User: The target is the putative nitrogen regulatory IIA protein (Enzyme IIA-ntr) from Lentisphaera.

Target sequence: MNLINYIDRQRVIFLEANEINSALEEMVEASREKVNNSDNFLQALINREELMSTGFGFGIAYPHAKTPDIDEFFITIGISKAGIDWKSFDQKDAQLIFMIGGPDGQQDIYLKLLAGLSSFLKNSQLHDQLTNFCEDIDSFYQFIVKNLN

Starting antibody Fv: VH: EVQLVESGPALVKPTQTLTLTCSFSGFSLNKEFSNFSWIRQPPGKALEWLALISTIDGAEYITYSSSLKTRLTISKDTSKSQVVLTMTNMDPVDTATYYCARGRLGYSPFLFLFDLWGRGTLVTVSS VL: QPVLTQPPSASGTPGQRVTISCSGSSSSLGFYIISWYQQVPGTAPKLLIYGDNIRPSGVPDRFSGSKSATSASLAISGLQSEDEADYYCAATDGSLGSSVVFGGGTKLTVL

Backbone model:
Amino acid sequence: MNLINYIDRQRVIFLEANEINSALEEMVEASREKVNNSDNFLQALINREELMSTGFGFGIAYPHAKTPDIDEFFITIGISKAGIDWKSFDQKDAQLIFMIGGPDGQQDIYLKLLAGLSSFLKNSQLHDQLTNFCEDIDSFYQFIVKNLN
Amino acid sequence: EVQLVESGPALVKPTQTLTLTCSFSGFSLNKEFSNFSWIRQPPGKALEWLALISTIDGAEYITYSSSLKTRLTISKDTSKSQVVLTMTNMDPVDTATYYCARGRLGYSPFLFLFDLWGRGTLVTVSS
Amino acid sequence: QPVLTQPPSASGTPGQRVTISCSGSSSSLGFYIISWYQQVPGTAPKLLIYGDNIRPSGVPDRFSGSKSATSASLAISGLQSEDEADYYCAATDGSLGSSVVFGGGTKLTVL
Repeated sequence: MNLINYIDRQRVIFLEANEINSALEEMVEASREKVNNSDNFLQALINREELMSTGFGFGIAYPHAKTPDIDEFFITIGISKAGIDWKSFDQKDAQLIFMIGGPDGQQDIYLKLLAGLSSFLKNSQLHDQLTNFCEDIDSFYQFIVKNLN
Repeated sequence: EVQLVESGPALVKPTQTLTLTCSFSGFSLNKEFSNFSWIRQPPGKALEWLALISTIDGAEYITYSSSLKTRLTISKDTSKSQVVLTMTNMDPVDTATYYCARGRLGYSPFLFLFDLWGRGTLVTVSS
Repeated sequence: QPVLTQPPSASGTPGQRVTISCSGSSSSLGFYIISWYQQVPGTAPKLLIYGDNIRPSGVPDRFSGSKSATSASLAISGLQSEDEADYYCAATDGSLGSSVVFGGGTKLTVL
């Protein structure tokens, strides 16, 4: 599974939101070319968060949902300089948010994406560099391209 | 209230297959999220993790201790509120108290901690 | 998975502070998530600390956890006679289907 195939520089954005739902709204808007009905996808993300928070810990969150309104899997990345309370186990605010969207019915691809992202997020060097990435989105994107292969 | 109860034979002969059942009450298995492990402790010795069965976003994950994986099978039955461990080819060194534990998924589905333990059941392997 | 090394024993007197260490064998613990368990003889283990340093509800605030790049520590302040027990650290990387490793345990004696 090569995660870089699901990422695009135009879907890497700075977030202005201070709360989960507002951040998800910004990220869904940045993903509008990948989603046939943005309101449905946003609601699916919110419903998934209410079941169990997607806060990974270490300053990271990975919101995700499937919906019939998406044809192909994709990842959108949000960067929050101030951090957002994503209800993580370590009580650290999330500064780096990896949002995953995908179609219904392709469970094997969906699970492989979640597992691949989780494996990547374990890398402590990403956590150590969050402050630098919050200041330079292009530098962050180049780091991602280099390390996701 | 909320509890886990291990059941199974107290005595097993060498080469036999051990089947242990963990019954839980005070909560039901969530189809989307659950996390259970089996852990054993030989008399006077350290805890040893054996196996995990979890459900995350409706997908099931099973992991076994690498040294014992060829001997272990874990499953769950949501309709019976049970998690089952099977261990083949029992040997006297497998004599231990066997615990069932619930992994609590805190704020992250990847967080793995044991916030609820059964009382344990002693299994003696002897001819 | 790391091998977690704990001292086999520790001791202290009532009212003192005791620290129990948990060291990784060959690699950084920085990415691993550490939890601590108390086991009073003859009973099942009980969760004391999760997420490296978080106390679950009902655990006294005299128990605290910390972690560095190479080791984790459980500190017990205001030591009490009922703290005499075995203490285990555990590590996981939190990935899907990740395994769990326990340390060898530390027997704490309250003098």

Every structure and binding effect discussed here is computed, not measured.

The first trial makes H:D57N, H:L105I, H:F110Y and L:D93N (H: is heavy, L: is light, unprefixed residues are the target's, and each chain is numbered sequentially). What happens?

Expert: The set is predicted to be harmful. Originally, H:D57 forms a salt bridge with R48 and a hydrogen bond to H64, H:L105 rests on M52, H:F110 meets F56 and S118, and L:D93 grazes K122. The variant cannot be placed reliably, so its contacts are unknown and the starting design stays.

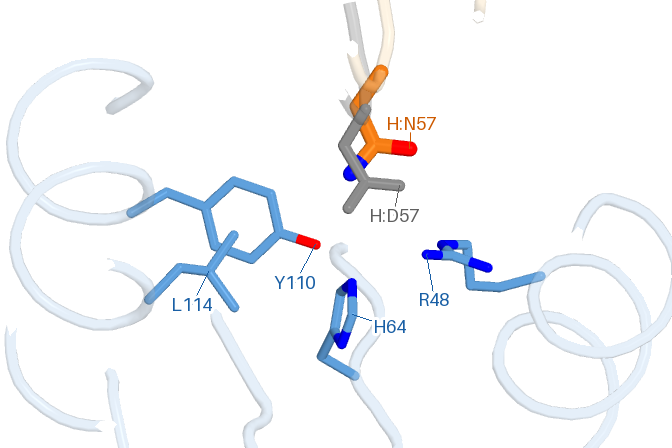
H:D57N overlaid on the earlier pose near R48, H64 and Y110, with the old side chain gray, the new orange and target residues blue. Dashes in these pictures mark polar contacts in a single prediction; the text counts only contacts that most of the models share.

User: What about H:D57W, H:Y61W, L:F31Y and L:I33V?

Expert: These are predicted to diminish binding and are dropped. No dependable pose emerges. Only H:D57 has substantial contacts beforehand, so bulky, neutral tryptophan beside R48 is a plausible but unproven cause.

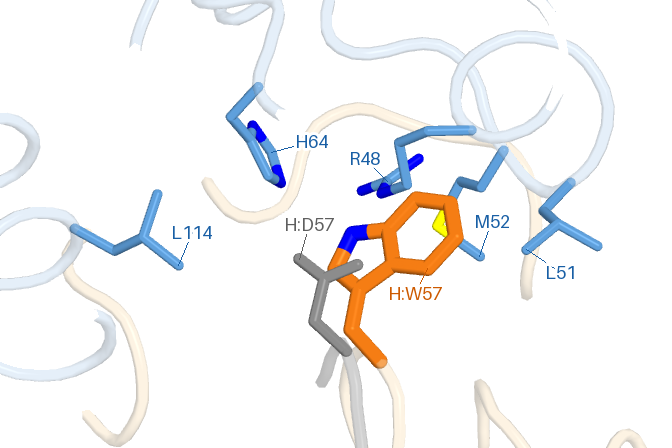
H:D57W overlaid on the earlier pose near R48, M52 and H64.

User: And H:F33R with H:L105S?

Expert: The pair is predicted to be harmful and is discarded. H:F33 lies against R48, L51 and M52, with H:L105 also covering M52. The new pose is uncertain, but polar replacements probably suit this greasy patch poorly, and arginine may repel R48.

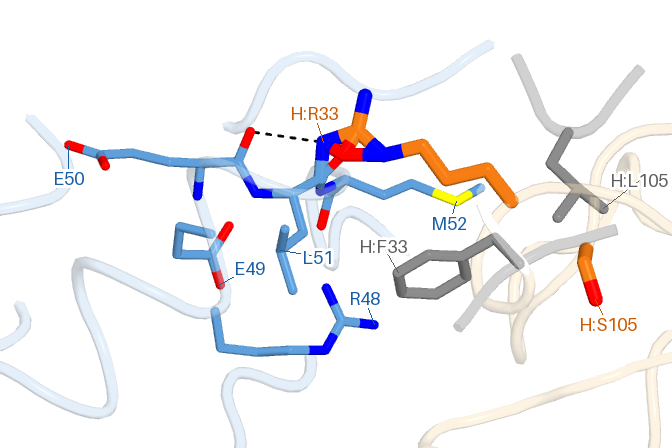
H:F33R and H:L105S with R48, L51 and M52.

User: How do H:L111I and L:S95D fare?

Expert: They are predicted to be harmless, without enough gain to keep. Isoleucine preserves leucine's contact with F89, while L:D95 adds a salt bridge to K122. That bridge may barely repay the cost of taking charges out of water.

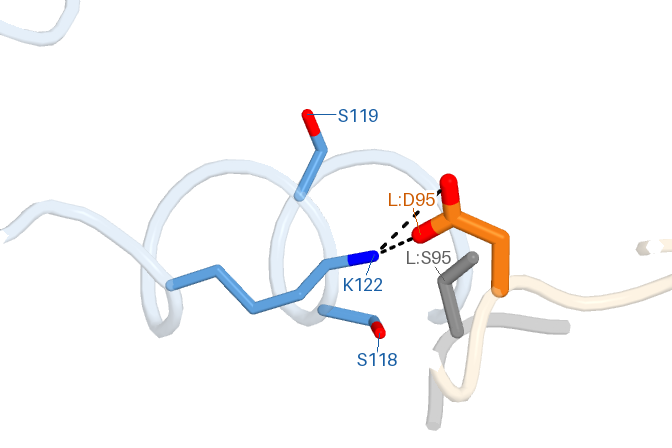
L:S95D with S118, S119 and K122.

User: What do H:D57M and H:Y107K do?

Expert: Binding is predicted to diminish, so neither stays. Methionine cannot reproduce the salt bridge to R48, and lysine removes the ring lying against F89. Without a trustworthy pose, the explanation remains tentative.

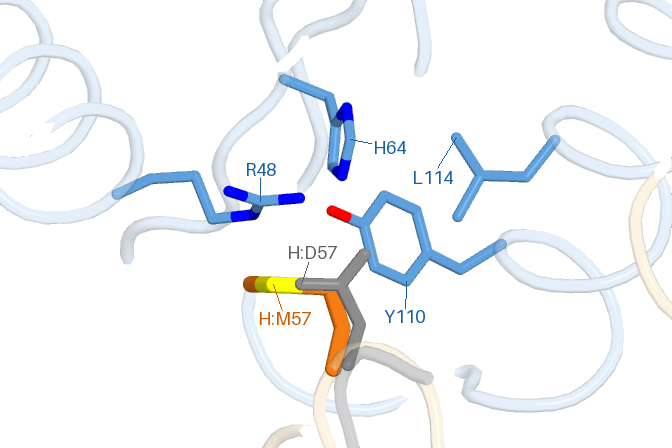
H:D57M with R48, H64 and Y110.

User: And H:D57N with L:L96S?

Expert: This is predicted to be harmful and is set aside. The charge facing R48 and the leucine touching A115 both go, and the binder's placement becomes unclear. Either loss could matter.

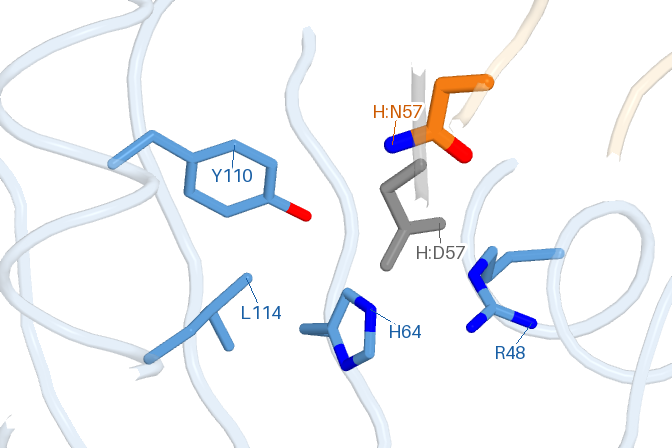
H:D57N with R48, H64 and L114.

User: What about H:F33S, H:D57G, H:L111F and L:I33V?

Expert: Together they are predicted to diminish binding, leaving the start as the best design so far. No pose is convincing. Removing both the ring and the acid that meet R48 seems costly, though no mutation is isolated.

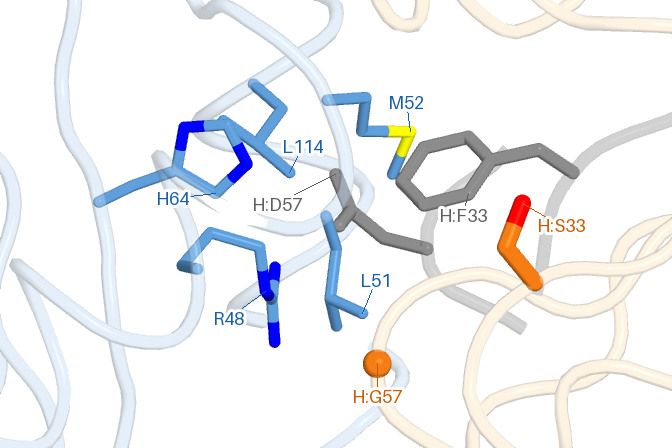
H:D57G and H:F33S with R48, L51, M52 and H64.

User: How about H:F33Q, H:L105F, H:Y107E and L:F31Q?

Expert: The combination is predicted to be harmful and is dropped. Polar side chains replace rings, including those against L51 and F89. Lost hydrophobic contact is a reasonable guess, but there is no reliable structure to confirm it.

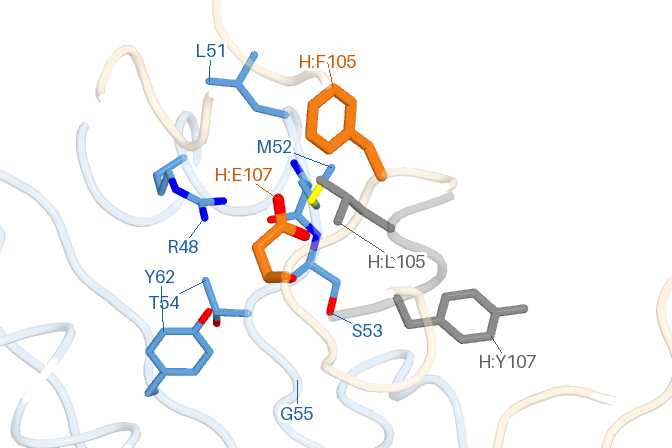
H:Y107E and H:L105F overlaid on the earlier pose near M52, S53 and Y62.

User: What happens with H:E32Y and L:G94P?

Expert: They are predicted to boost binding, giving a new best design so far. Neither original residue holds a steady contact, nor does H:Y32 here, but L:P94 settles against F56. Proline may both cover that ring and stiffen CDR-L3, although the two mutations' effects cannot be separated.

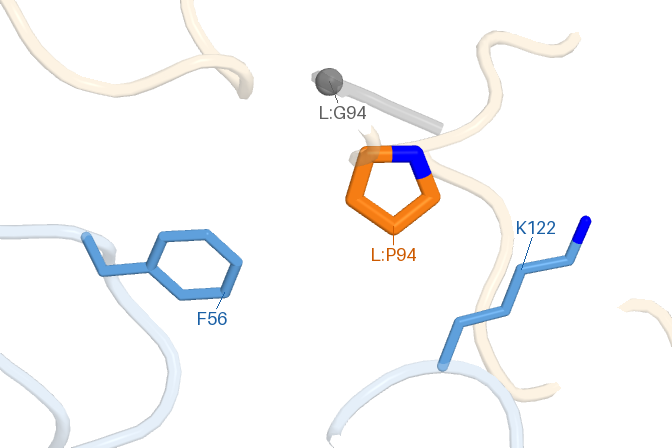
L:G94P with F56 and K122.

User: From there, H:G106V and H:Y107F?

Expert: Predicted binding hardly changes, so they are not kept. H:V106 loses glycine's faint touch on M52. Whereas H:Y107 only brushes M52 and S53 at this stage, H:F107 meets F56, F58 and F89 and bonds to Y62 through its backbone. The pose shifts, and losses elsewhere, including L:F31 against L121 and H127, may offset the gains.

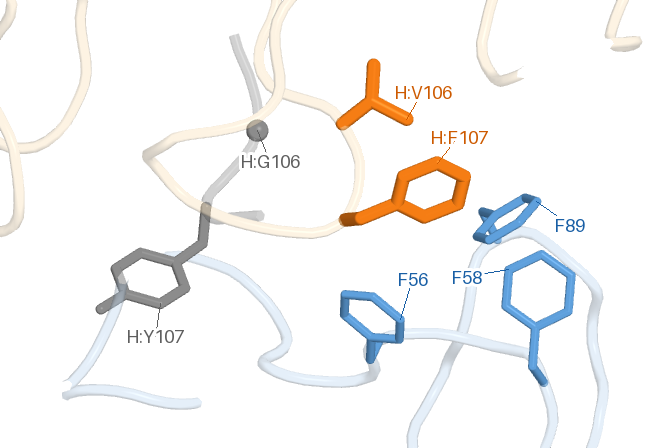
H:Y107F and H:G106V near F56, F58 and F89, with the old binder overlaid on the new pose.

User: And L:G30R alone?

Expert: It is predicted to be helpful and is carried forward. Glycine has no stable contact, while arginine's long, positive side chain reaches D128 to form a salt bridge, the likely source of the gain. Neighbouring L:F31 also trades L121 for S124.

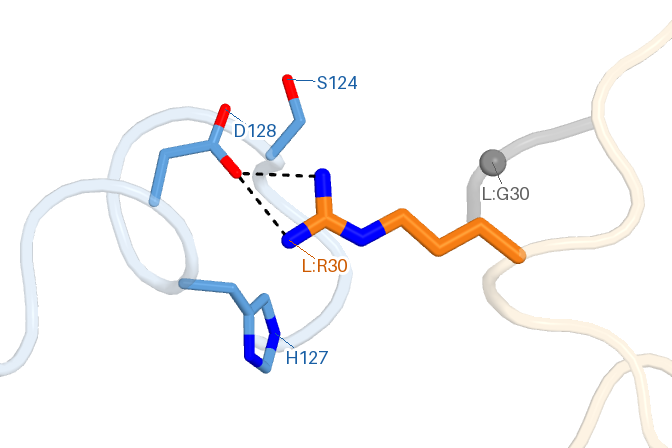
L:G30R with S124, H127 and D128.

User: What does H:Y107N do?

Expert: This mutation is predicted to be harmless but is not adopted. Tyrosine sits against F89 in the best design so far, and asparagine merely skims M52, S53 and K87. The ring therefore appears dispensable.

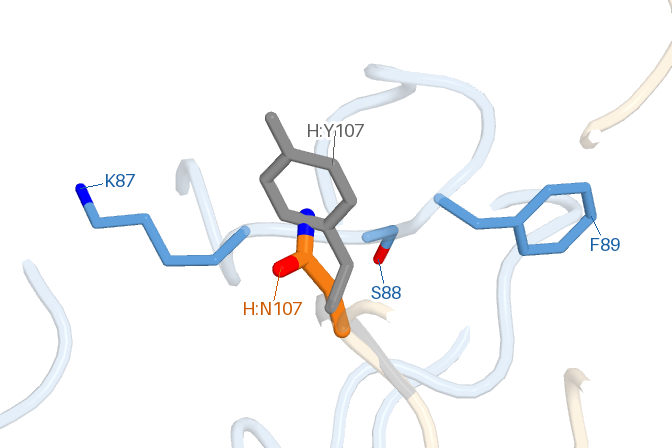
H:Y107N with K87, S88 and F89.

User: And H:Y107N together with H:P109L?

Expert: The pair is predicted to boost binding, and both stay. H:N107 gives up F89 to meet K87 and S88, hydrogen bonding to K87's backbone. H:L109 presses on Y62, which proline only grazes. Since H:Y107N alone is neutral, leucine seems to make the difference, perhaps through its longer reach, though it may need the asparagine.

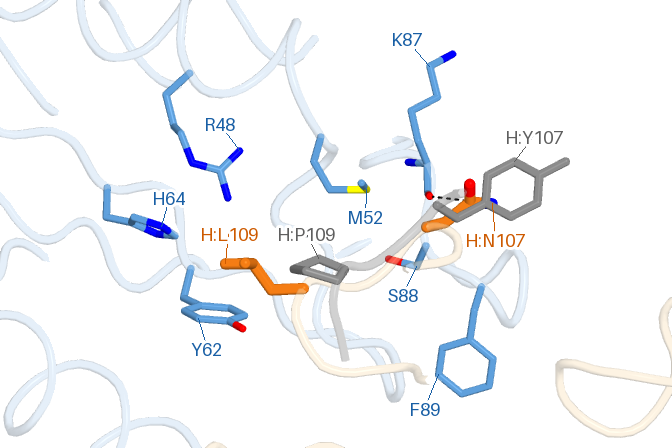
H:Y107N and H:P109L with Y62, K87 and S88.

User: What about H:S54A, H:G106V, H:S108T and H:F110L?

Expert: These are predicted to boost binding greatly, and all are kept. H:T108 replaces serine's glancing contacts with a hydrogen bond to R48. H:L110 loses phenylalanine's contact with Y62, H:V106 touches the target only lightly, and H:A54 has no steady partner. Elsewhere, H:N107 switches from K87's backbone to G55's, H:D57 bonds to Y110, and L:S95 bonds to K122. This reorganized hydrogen bonding may explain the gain, but no single mutation can be credited.

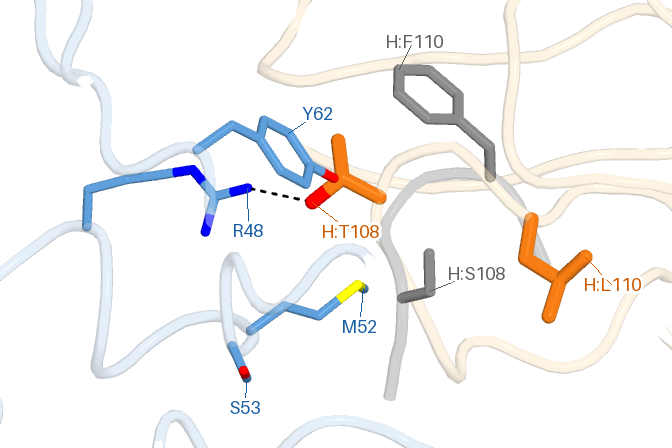
H:S108T and H:F110L near R48, M52 and Y62, with the old binder overlaid on the new pose.

User: How do L:I33L and L:P94K fare?

Expert: They are predicted to be very harmful and are rejected. Both positions keep their aromatic partners, with L:L33 adding F58 and L:K94 adding K122. However, L:F31 loses F58 and H127, and L:S95 loses its bond to K122. Like charges meeting, or a looser loop without proline, could be responsible, though L:I33L may contribute.

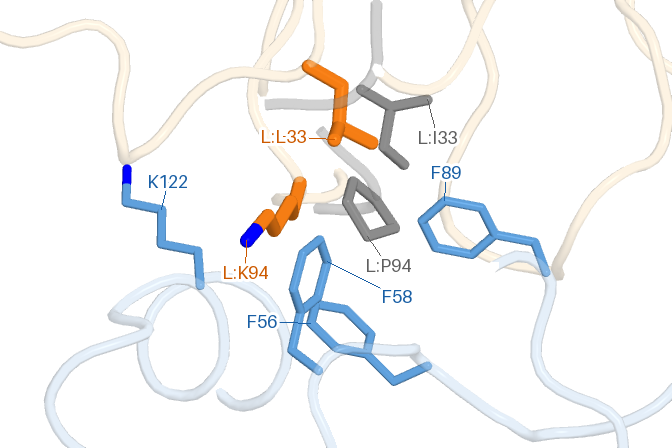
L:P94K and L:I33L with F56, F58, F89 and K122.

User: And H:T108K?

Expert: Binding is predicted to diminish sharply, so threonine stays. Lysine lies against M52 instead of bonding to R48, and the bonds from H:D57 to Y110 and H:N107 to G55 disappear. A long, positive side chain near R48 probably disrupts this polar network.

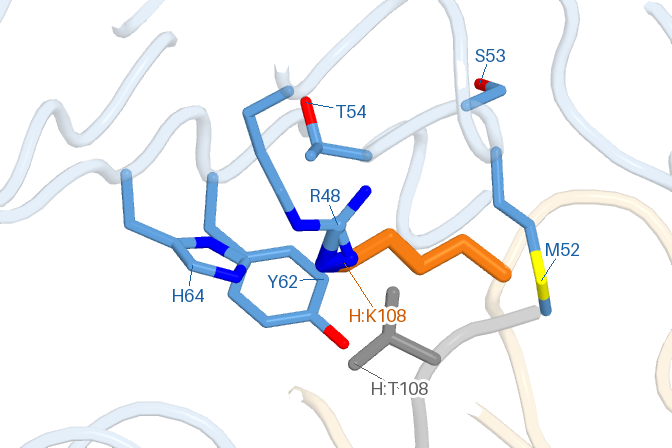
H:T108K with R48, M52 and Y62.

User: Which design is best overall, and what does this target want?

Expert: The best comes from the fourteenth trial and is predicted to bind far better than the start, with a confidently modelled interface. It carries H:E32Y, H:S54A, H:G106V, H:Y107N, H:S108T, H:P109L, H:F110L, L:G30R and L:G94P.

Its sequence: VH: EVQLVESGPALVKPTQTLTLTCSFSGFSLNKYFSNFSWIRQPPGKALEWLALIATIDGAEYITYSSSLKTRLTISKDTSKSQVVLTMTNMDPVDTATYYCARGRLVNTLLLFLFDLWGRGTLVTVSS VL: QPVLTQPPSASGTPGQRVTISCSGSSSSLRFYIISWYQQVPGTAPKLLIYGDNIRPSGVPDRFSGSKSATSASLAISGLQSEDEADYYCAATDPSLGSSVVFGGGTKLTVL

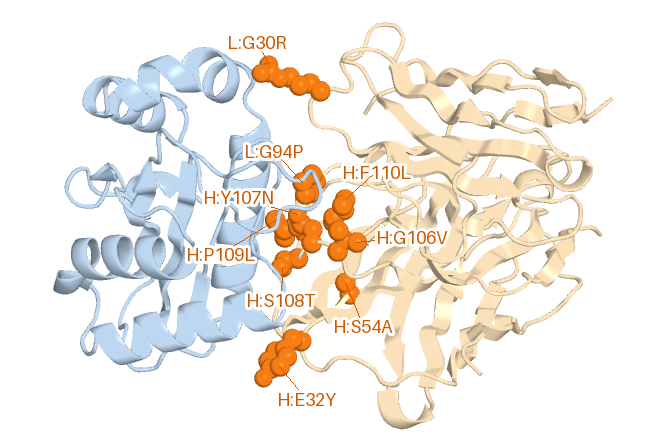
The whole final complex, with the target pale blue, the binder pale orange and side chains that differ from the start as orange spheres.

The predictions favor an acid at H:57 and a small hydrogen-bonding residue at H:108, both facing R48, with H:N107 bonding to G55 and Y62. They also favor complementary charges on the light chain, L:R30 at D128 and L:D93 at K122.

Hydrophobic contacts surround these: aromatic H:F33 over L51 and M52, H:L105 on M52, H:L109 on Y62, L:P94 on F56 and F58, L:F31 on F58 and H127, and L:L96 on L111 and A115.

The clearest thing to avoid is lysine at H:108. Replacing H:D57 or H:F33, or putting lysine at L:94, also looks unfavorable, though that evidence comes only from combined mutations.